Student: The target is a DUF2383 domain-containing protein, with the sequence: MIDDATARNVRDAFDVIEEAYEFMLAYAAQGRRREGADGAGPSQIRRFLQRFRSATESLTSLLEGIPDDDAGGAFRERWLTDIQAVQSVIDMLLAQPSITSEMIDNTNGLIVMRSLLTELFFADQVMLPKR

The starting minibinder is: MVLTVEEYEEKIEELKEELQDIKDVFQDLVSKNKYDEDILMELMKMLVELLDVINVLLKELKDDTDEDAQELKNKLKNLKMAIYDVYAEISNFK

Backbone model:
Amino acid sequence: MIDDATARNVRDAFDVIEEAYEFMLAYAAQGRRREGADGAGPSQIRRFLQRFRSATESLTSLLEGIPDDDAGGAFRERWLTDIQAVQSVIDMLLAQPSITSEMIDNTNGLIVMRSLLTELFFADQVMLPKR
Amino acid sequence: MVLTVEEYEEKIEELKEELQDIKDVFQDLVSKNKYDEDILMELMKMLVELLDVINVLLKELKDDTDEDAQELKNKLKNLKMAIYDVYAEISNFK
């Protein structure tokens, strides 16, 4: 049983992740060989990756707070495992001195990236209370 | 809602047709085993443009809570998932 407040928080995290993911798709399509500067702070790609990473931490906390039941337990465990893999990928990208479009394109091609988005969509349609 | 339900449904069908056109071009390249990075990159840009259009439509529908508006939003979100799948297929072929 997932209450309305938790459902809203999961959906907010999903929106952040979706926005970041779509920026990554756009970034990969630009063909950049080096990361551009956006003034004094981090580039847009780093800002979106940081938001993505932060949203995955929120998801982890929310999922760990949901009681484990027989029907949903295996899905939740797979979902948490995929989140951890995505977090590791994001951390590796953020450690690069320059994030190229090719690096993001290779990241977008990872099955785990699509698995996470699919799991969030499934949760929104099947697990969370209707909007 | 900025448009009528029927007008949104028409736009959704147009987006589906554009996605199918992209898929047809990609499938033609695959069937001929014809790697062309410039064409593949252009298809990926077109998919991102479709996502931008969908996001505009979702924003227009954001505050509408009735059953028809919710179904339109669901159709648009399903279309995004299909676009993500096609993008991934193209990216993996490159």
């Amino acid at each position: 049983m997932i209450d309305d407040a938790t459902a809203r928080n999961v959906r907010d995290a999903f929106d952040v992740i979706e926005e970041a993911y779509e920026f990554m798709l756009a970034y990969a399509a630009q063909g950049r060989r080096r990361e551009g500067a956006d003034g004094a702070g981090p580039s847009q790609i780093r800002r979106f990756l940081q938001r993505f990473r932060s949203a995955t931490e929120s998801l982890t906390s929310l999922l760990e707070g949901i009681p484990d039941d027989d029907a949903g337990g295996a899905f939740r465990e797979r979902w948490l495992t995929d989140i951890q893999a995505v977090q590791s990928v994001i951390d590796m990208l953020l450690a690069q001195p320059s994030i190229t479009s090719e690096m993001i394109d290779n990241t977008n091609g990872l099955i785990v990236m699509r698995s996470l988005l699919t799991e969030l969509f499934f949760a929104d349609q099947v697990m969370l209370p209707k909007r | 809602m900025v448009l009528t339900v029927e007008e949104y449904e028409e736009k959704i069908e147009e987006l589906k047709e554009e996605l199918q056109d992209i898929k047809d071009v990609f499938q033609d390249l695959v069937s001929k085993n014809k790697y062309d990075e410039d064409i593949l990159m252009e298809l990926m840009k077109m998919l991102v443009e479709l996502l931008d259009v969908i996001n505009v439509l979702l924003k227009e529908l954001k505050d509408d809570t009735d059953e028809d508006a919710q179904e339109l939003k669901n159709k648009l979100k399903n279309l995004k998932m299909a676009i993500y799948d096609v993008y991934a297929e193209i990216s993996n072929f490159k």

Tutor: All the structures and binding outcomes we discuss are computed predictions, and none is a measurement.

Student: The first trial makes the binder replacements M41->L and S91->M. What is your best estimate: do they strengthen, weaken or preserve binding?

Tutor: M41, on the binder's second helix, rests against target A29, and S91, on its third, hydrogen-bonds to target D105. The pair weakens binding, by this estimate, so the starting design remains our baseline. L41 still meets A29, but M91 only leans on D105, so the lost hydrogen bond may be the cost.

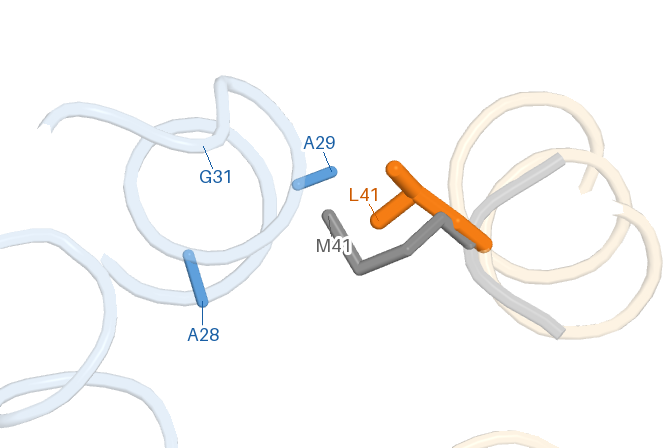
M41->L near target A28, A29 and G31, with the old side chain gray, the new one orange and target residues blue. Each close-up shows one of several predicted models, with close polar atoms joined by dashes; a bond that most other predictions lack is treated as absent in the text.

Student: Is binding better after N74->L and K77->R, or not?

Tutor: Both are on the third helix, where N74 grazes target Q125 and K77 sits near the like-charged target R131. Better, yes, as predicted, and this becomes the baseline. L74 and R77 both pack against target F121, and R77 also touches R131. Covering the aromatic ring plausibly helps, even though the charge repulsion remains.

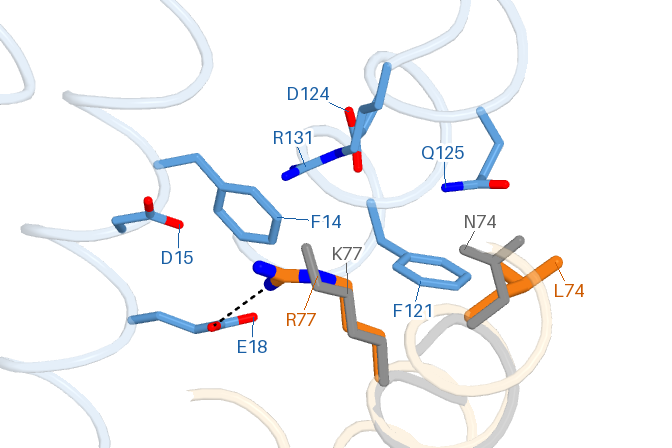
N74->L and K77->R, with target residues including F121, D124, Q125 and R131.

Student: Where does the variant with M41->Q and D85->L land relative to the new baseline?

Tutor: M41 contacts target A29, and D85, on the third helix, forms a salt bridge with target R114. The variant is predicted to land far below, and is dropped. Q41 hydrogen-bonds to the A29 backbone, but binder K45 loses touch with A29. L85 lies against R114 without balancing its charge, which may be the larger penalty.

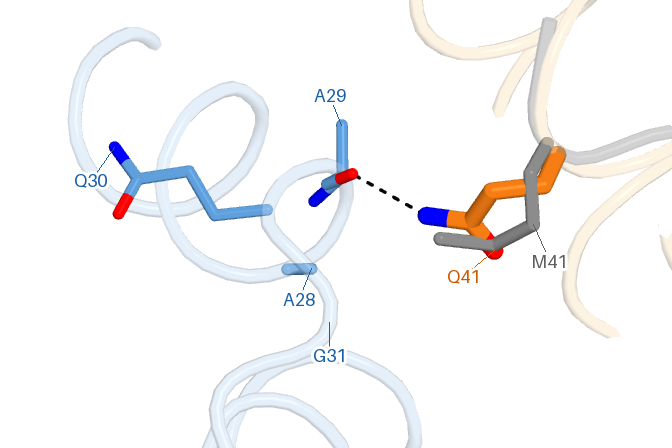
M41->Q beside target A28, A29, Q30 and G31.

Student: How would you characterise the impact of N55->H and M81->R on the bound state?

Tutor: N55, on the second helix, hydrogen-bonds to target E22, while M81, on the third, sits against target T118 and F121. The modelled bound state is greatly destabilised, so the baseline stands. H55 has no lasting contact, R81 keeps only F121, and binder N78 comes away from that ring. Both the missing bond and a charge beside a hydrophobic patch could hurt.

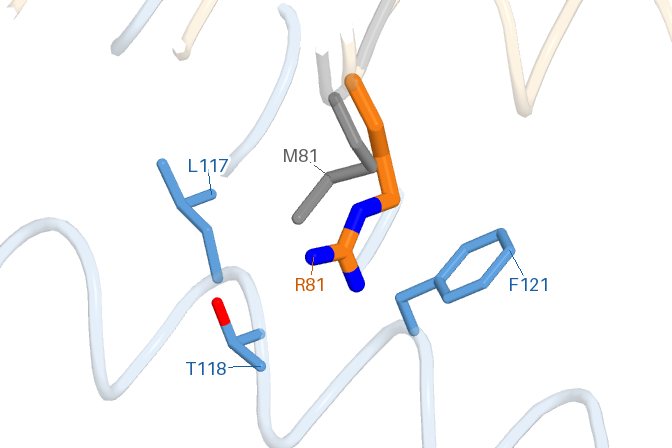
M81->R beside target L117, T118 and F121.

Student: Would you estimate that M81->Q with A88->S strengthens, weakens or preserves binding?

Tutor: M81 touches target T118 and F121, and A88, further along the third helix, touches target R114. Strengthens, by this estimate, and both replacements carry forward. Q81 keeps F121 and hydrogen-bonds to R114, including through the backbone, while S88 only brushes target Y21 and R114. Glutamine's mix of packing and polar bonding probably helps, though the trial does not isolate it.

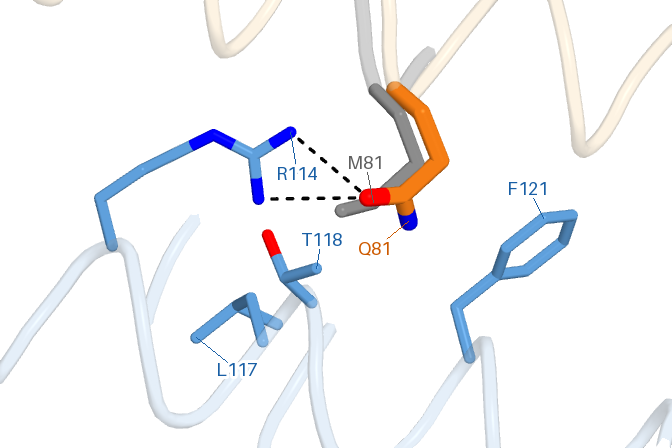
M81->Q among target R114, L117, T118 and F121.

Student: Is binding better after L51->F and S91->A, or not?

Tutor: L51, on the second helix, lies against target E22, and S91 bonds to target D105. It's predicted to be far worse, so neither is kept. F51 reaches target L25 as well as E22, but binder V48 loses L25, and A91 hardly meets D105. The ring may crowd its neighbour, while alanine has no hydroxyl to offer the aspartate.

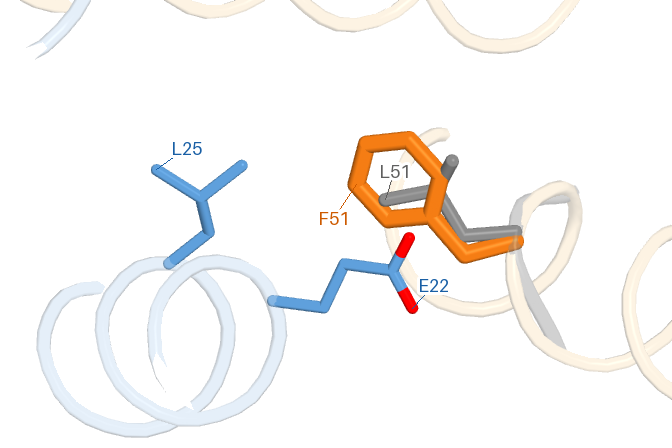
L51->F beside target E22 and L25.

Student: Where do K45->R and K94->R put the design relative to the baseline?

Tutor: K45, on the second helix, touches target A29, and K94, at the binder's tail, forms a salt bridge with target D105. On par, in the prediction, so the baseline is unchanged. R45 hydrogen-bonds to the A29 backbone and R94 keeps the bridge. Either long, positive side chain seems to serve.

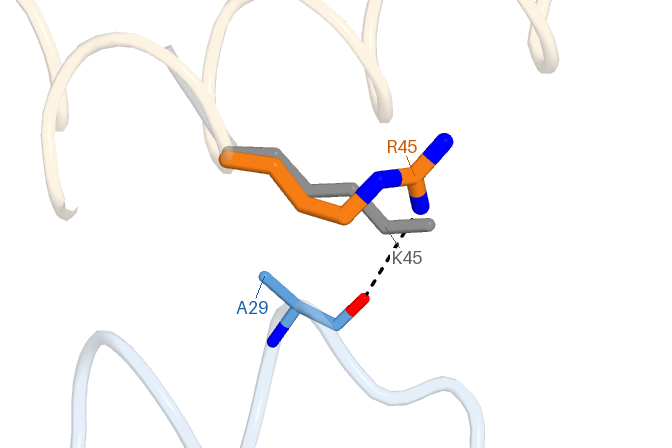
K45->R next to target A29.

Student: What do V25->I and K62->E do to the bound state?

Tutor: Neither V25, on the binder's first helix, nor K62, on its second, has a lasting contact with the target. The computed bound state is essentially unaltered, and the baseline stays. The new residues are also out of contact, which probably explains why even a charge reversal matters so little.

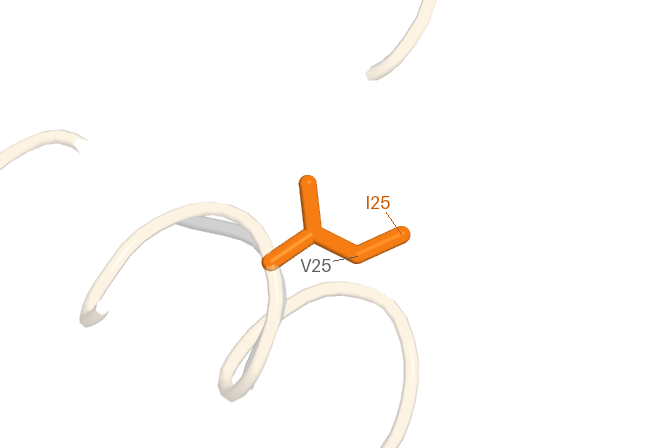
V25->I, with no target residue near enough to draw.

Student: What is your estimate for V48->W with R77->T: stronger, weaker or preserved binding?

Tutor: V48, on the second helix, nestles against target L25 and A26. In the current baseline, R77 touches target F121 and R131 and forms a salt bridge with target D124. Much weaker, by this estimate, and the pair is discarded. The variant cannot be placed reliably, so its contacts are unknown. Tryptophan may be too bulky for the valine's space, and threonine cannot supply a salt bridge.

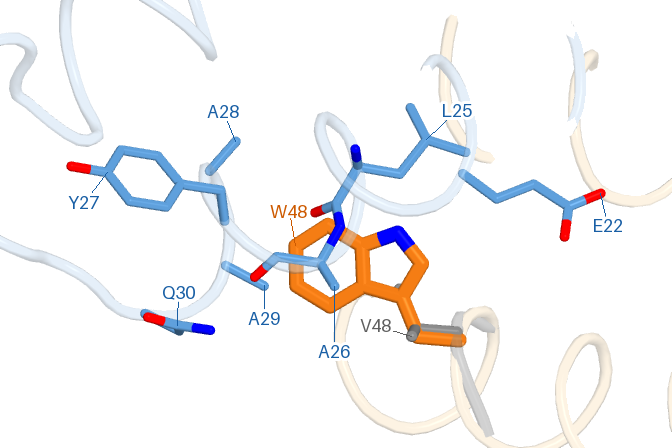
V48->W laid onto the baseline's pose, near target residues including L25, A26 and A29.

Student: Does binding improve with N55->F and L74->V, or not?

Tutor: N55 bonds to target E22, while L74 by now only skims target F121 and Q125. It doesn't. Predicted binding is far worse, and the baseline holds. No dependable bound arrangement emerges to show why, but phenylalanine cannot replace asparagine's hydrogen bond to a carboxylate, which makes it the likelier cause.

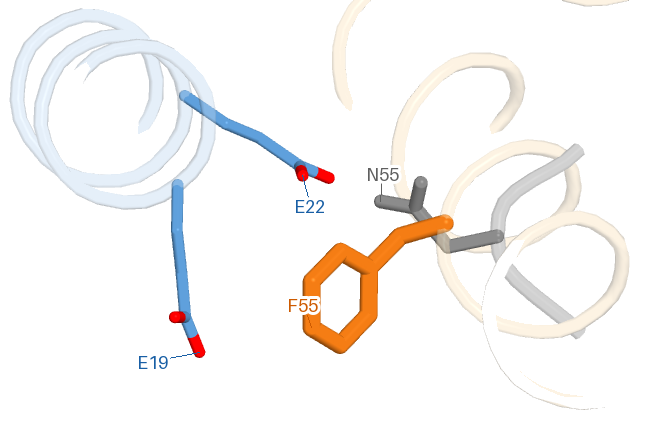
N55->F near target E19 and E22.

Student: Where does the variant with D85->E and Y87->I land?

Tutor: D85 pairs with target R114. Y87, on the third helix, packs against target L25 and hydrogen-bonds to its backbone. Below the baseline, as modelled, so it is set aside. E85 keeps the salt bridge and I87 still touches L25, but the backbone bond disappears. That suggests the tyrosine hydroxyl is useful, although the longer acid could also fit less well.

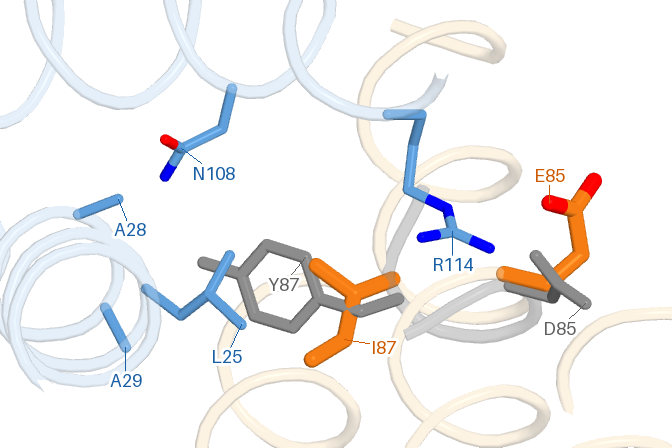
D85->E and Y87->I with target L25, A28, A29, N108 and R114.

Student: How would you characterise the effect of N55->S and K80->R on the bound state?

Tutor: N55 bonds to target E22, and K80, on the third helix, makes salt bridges to target E18 and E22. The bound state is predicted to be strongly destabilised, so neither is adopted. S55 makes no stable contact, and R80 bridges only to E18. Both replacements look mild, yet both let go of E22, which likely explains the drop.

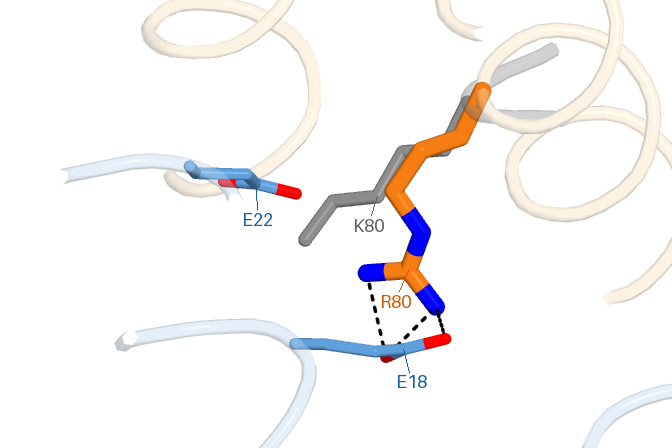
K80->R beside target E18 and E22.

Student: Do you expect R77->Q and Q81->M to strengthen, weaken or preserve binding?

Tutor: R77 meets target F121, D124 and R131, while Q81 bonds to target R114 and touches F121. Weaken, by this estimate, leaving the baseline as it is. Q77 keeps only F121. M81 packs against target T118 and F121 and retains the backbone hydrogen bond with R114, but loses the other bond to it. That loss, or the lost D124 salt bridge, may outweigh any relief from repulsion with R131.

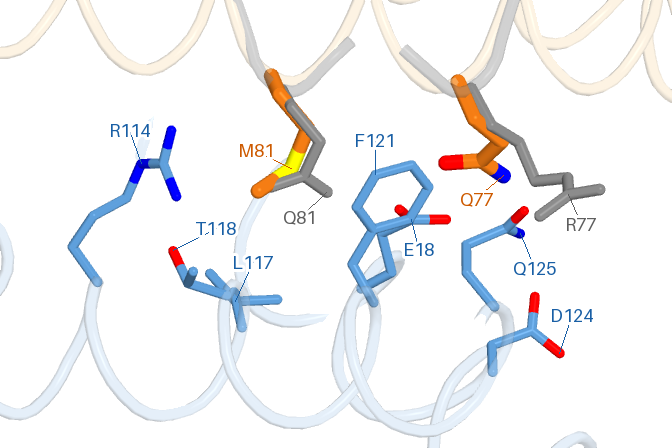
R77->Q and Q81->M, with target residues including R114, T118, F121 and D124.

Student: Is binding better after K45->I and N55->E, or not?

Tutor: K45 rests on target A29, and N55 bonds to target E22. It's computed to be far worse, and both are dropped. There is no trustworthy pose to read contacts from. Still, E55 would put a negative charge beside E22 where a hydrogen-bond donor sits in the baseline, so repulsion is a reasonable guess.

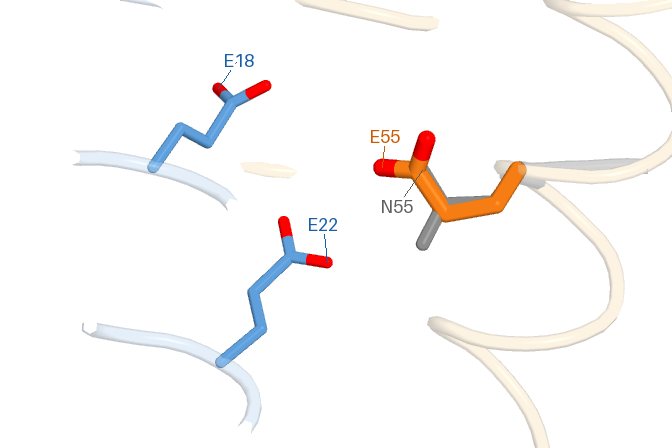
N55->E laid onto the baseline's pose, near target E18 and E22.

Student: Where does the design with S91->Y and N92->S fall relative to the baseline?

Tutor: Near the end of the third helix, S91 bonds to target D105 and N92 just brushes target G109. Below it, by prediction, so the baseline remains. Y91 lies against D105 and G109 without the hydrogen bond, and S92 has no persistent contact. Added packing apparently does not make up for a polar partner to D105.

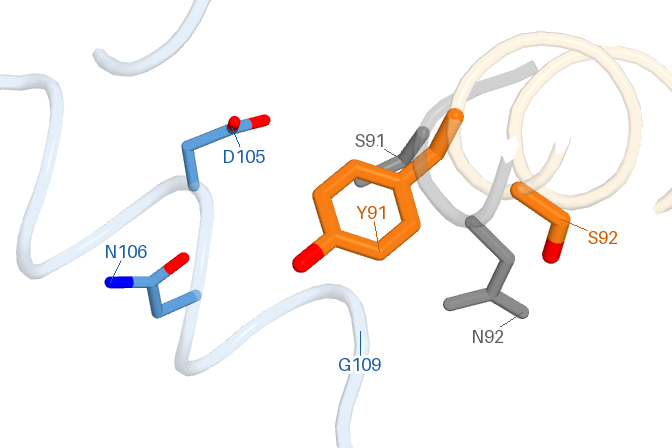
S91->Y and N92->S near target D105, N106 and G109.

Student: How do Q81->V and Y87->I affect the bound state?

Tutor: Q81 bonds to target R114 and touches target F121, while Y87 holds target L25 through packing and a bond to its backbone. The modelled bound state is greatly destabilised, and the pair is not kept. V81 and I87 still touch F121 and L25, but their hydrogen bonds are gone. Binder Y84 gains contact with F121 as binder N78 loses it. The drop exceeds that of the earlier trial containing Y87->I, hinting that Q81's bonds matter too.

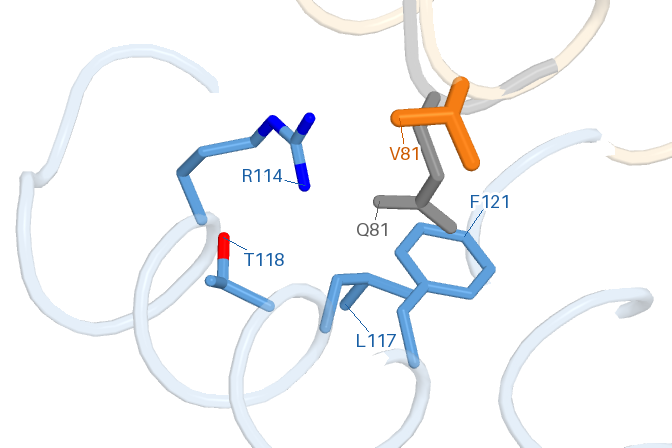
Q81->V among target R114, L117, T118 and F121.

Student: By your best estimate, do D52->K and S91->K strengthen, weaken or preserve binding?

Tutor: D52, on the second helix, has no regular partner on the target, and S91 bonds to target D105. They strengthen it, by this estimate, giving a new baseline. K91 forms a salt bridge with D105, bonds to its backbone, and packs against it and target N108 and G109. Binder Y87 gains a bond to N108 and binder S88 settles against target R114, while binder K80 loses target E18 and binder Y84 loses target L25.

Lysine probably suits this spot because it adds reach while still offering D105 a polar partner, which methionine, alanine and tyrosine do not do here. K52 stays out of contact, though its charge might help from a distance.

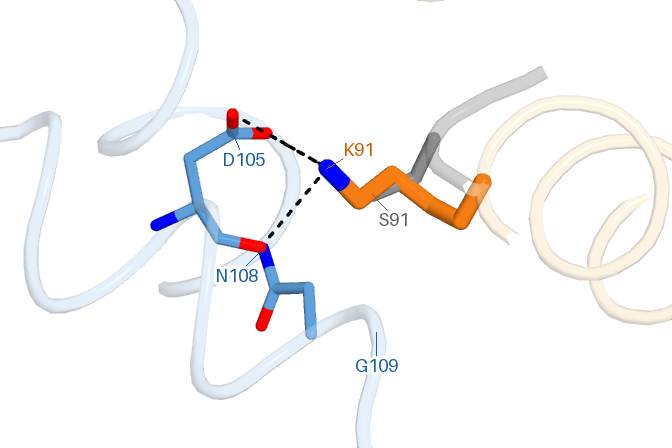
S91->K beside target D105, N108 and G109.

Student: Is binding better with M41->V and K80->G, or not?

Tutor: M41 touches target A29, and K80 now bridges to target E22 alone. It's predicted to be much worse, so the baseline stands. The binder's position is too uncertain to assign contacts. Glycine removes the charge facing E22 and may loosen the helix, while valine may be too short to reach A29.

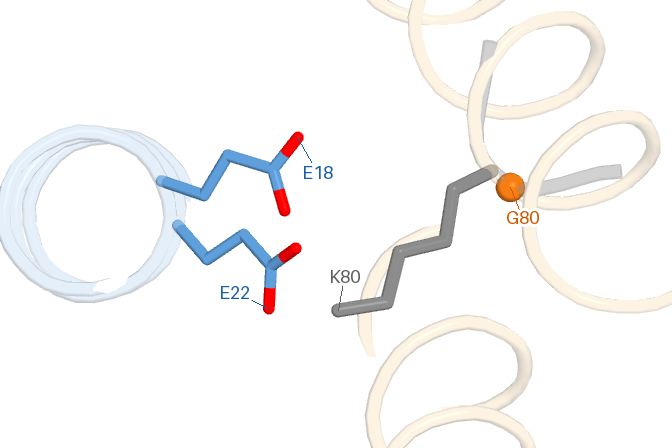
K80->G laid onto the baseline's pose, near target E18 and E22.

Student: Which design comes out best overall?

Tutor: The one carrying N74->L, K77->R, M81->Q, A88->S, D52->K and S91->K. Its predicted binding is far better than the starting design's, and its interface is modelled with confidence. Its sequence is: MVLTVEEYEEKIEELKEELQDIKDVFQDLVSKNKYDEDILMELMKMLVELLKVINVLLKELKDDTDEDAQELKLKLRNLKQAIYDVYSEIKNFK

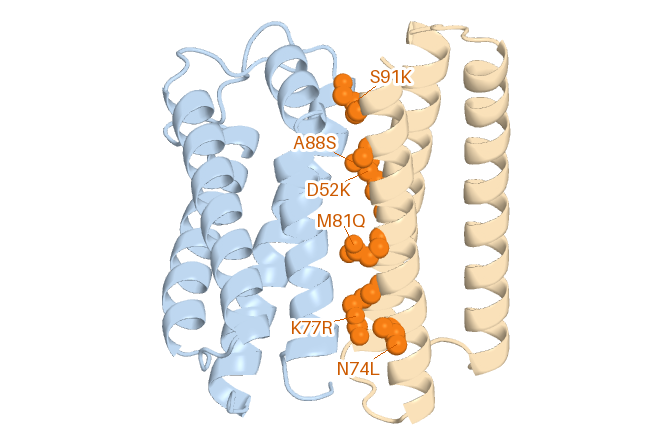
The whole final complex, with the target pale blue, the binder pale orange and side chains that differ from the start as orange spheres.

Student: So what does this target want from a binder?

Tutor: The predictions favor two helices that combine close packing with well-placed polar partners, though the replacements come in pairs, so individual roles are inferred. Target E22 appears central, taking hydrogen bonds from binder N55 and Y84 and a salt bridge from binder K80. Every trial replacing N55 or K80 fares far worse. Target R114 is best served by glutamine at binder position 81 and aspartate at 85, and target D105 by lysine at 91. Tyrosine at 87 bonds to target N108 and the backbone of target L25.

For packing, they favor methionine at 41 and lysine or arginine at 45 against target A29, with modest aliphatic side chains at 48 and 51. Leucine at 74 with arginine at 77 is also favored, although their early packing against target F121 does not persist in the best design. They argue against bulky aromatics at 48 and 51, an acid facing target E22, and trading a hydrogen bond or salt bridge for hydrophobic contact alone.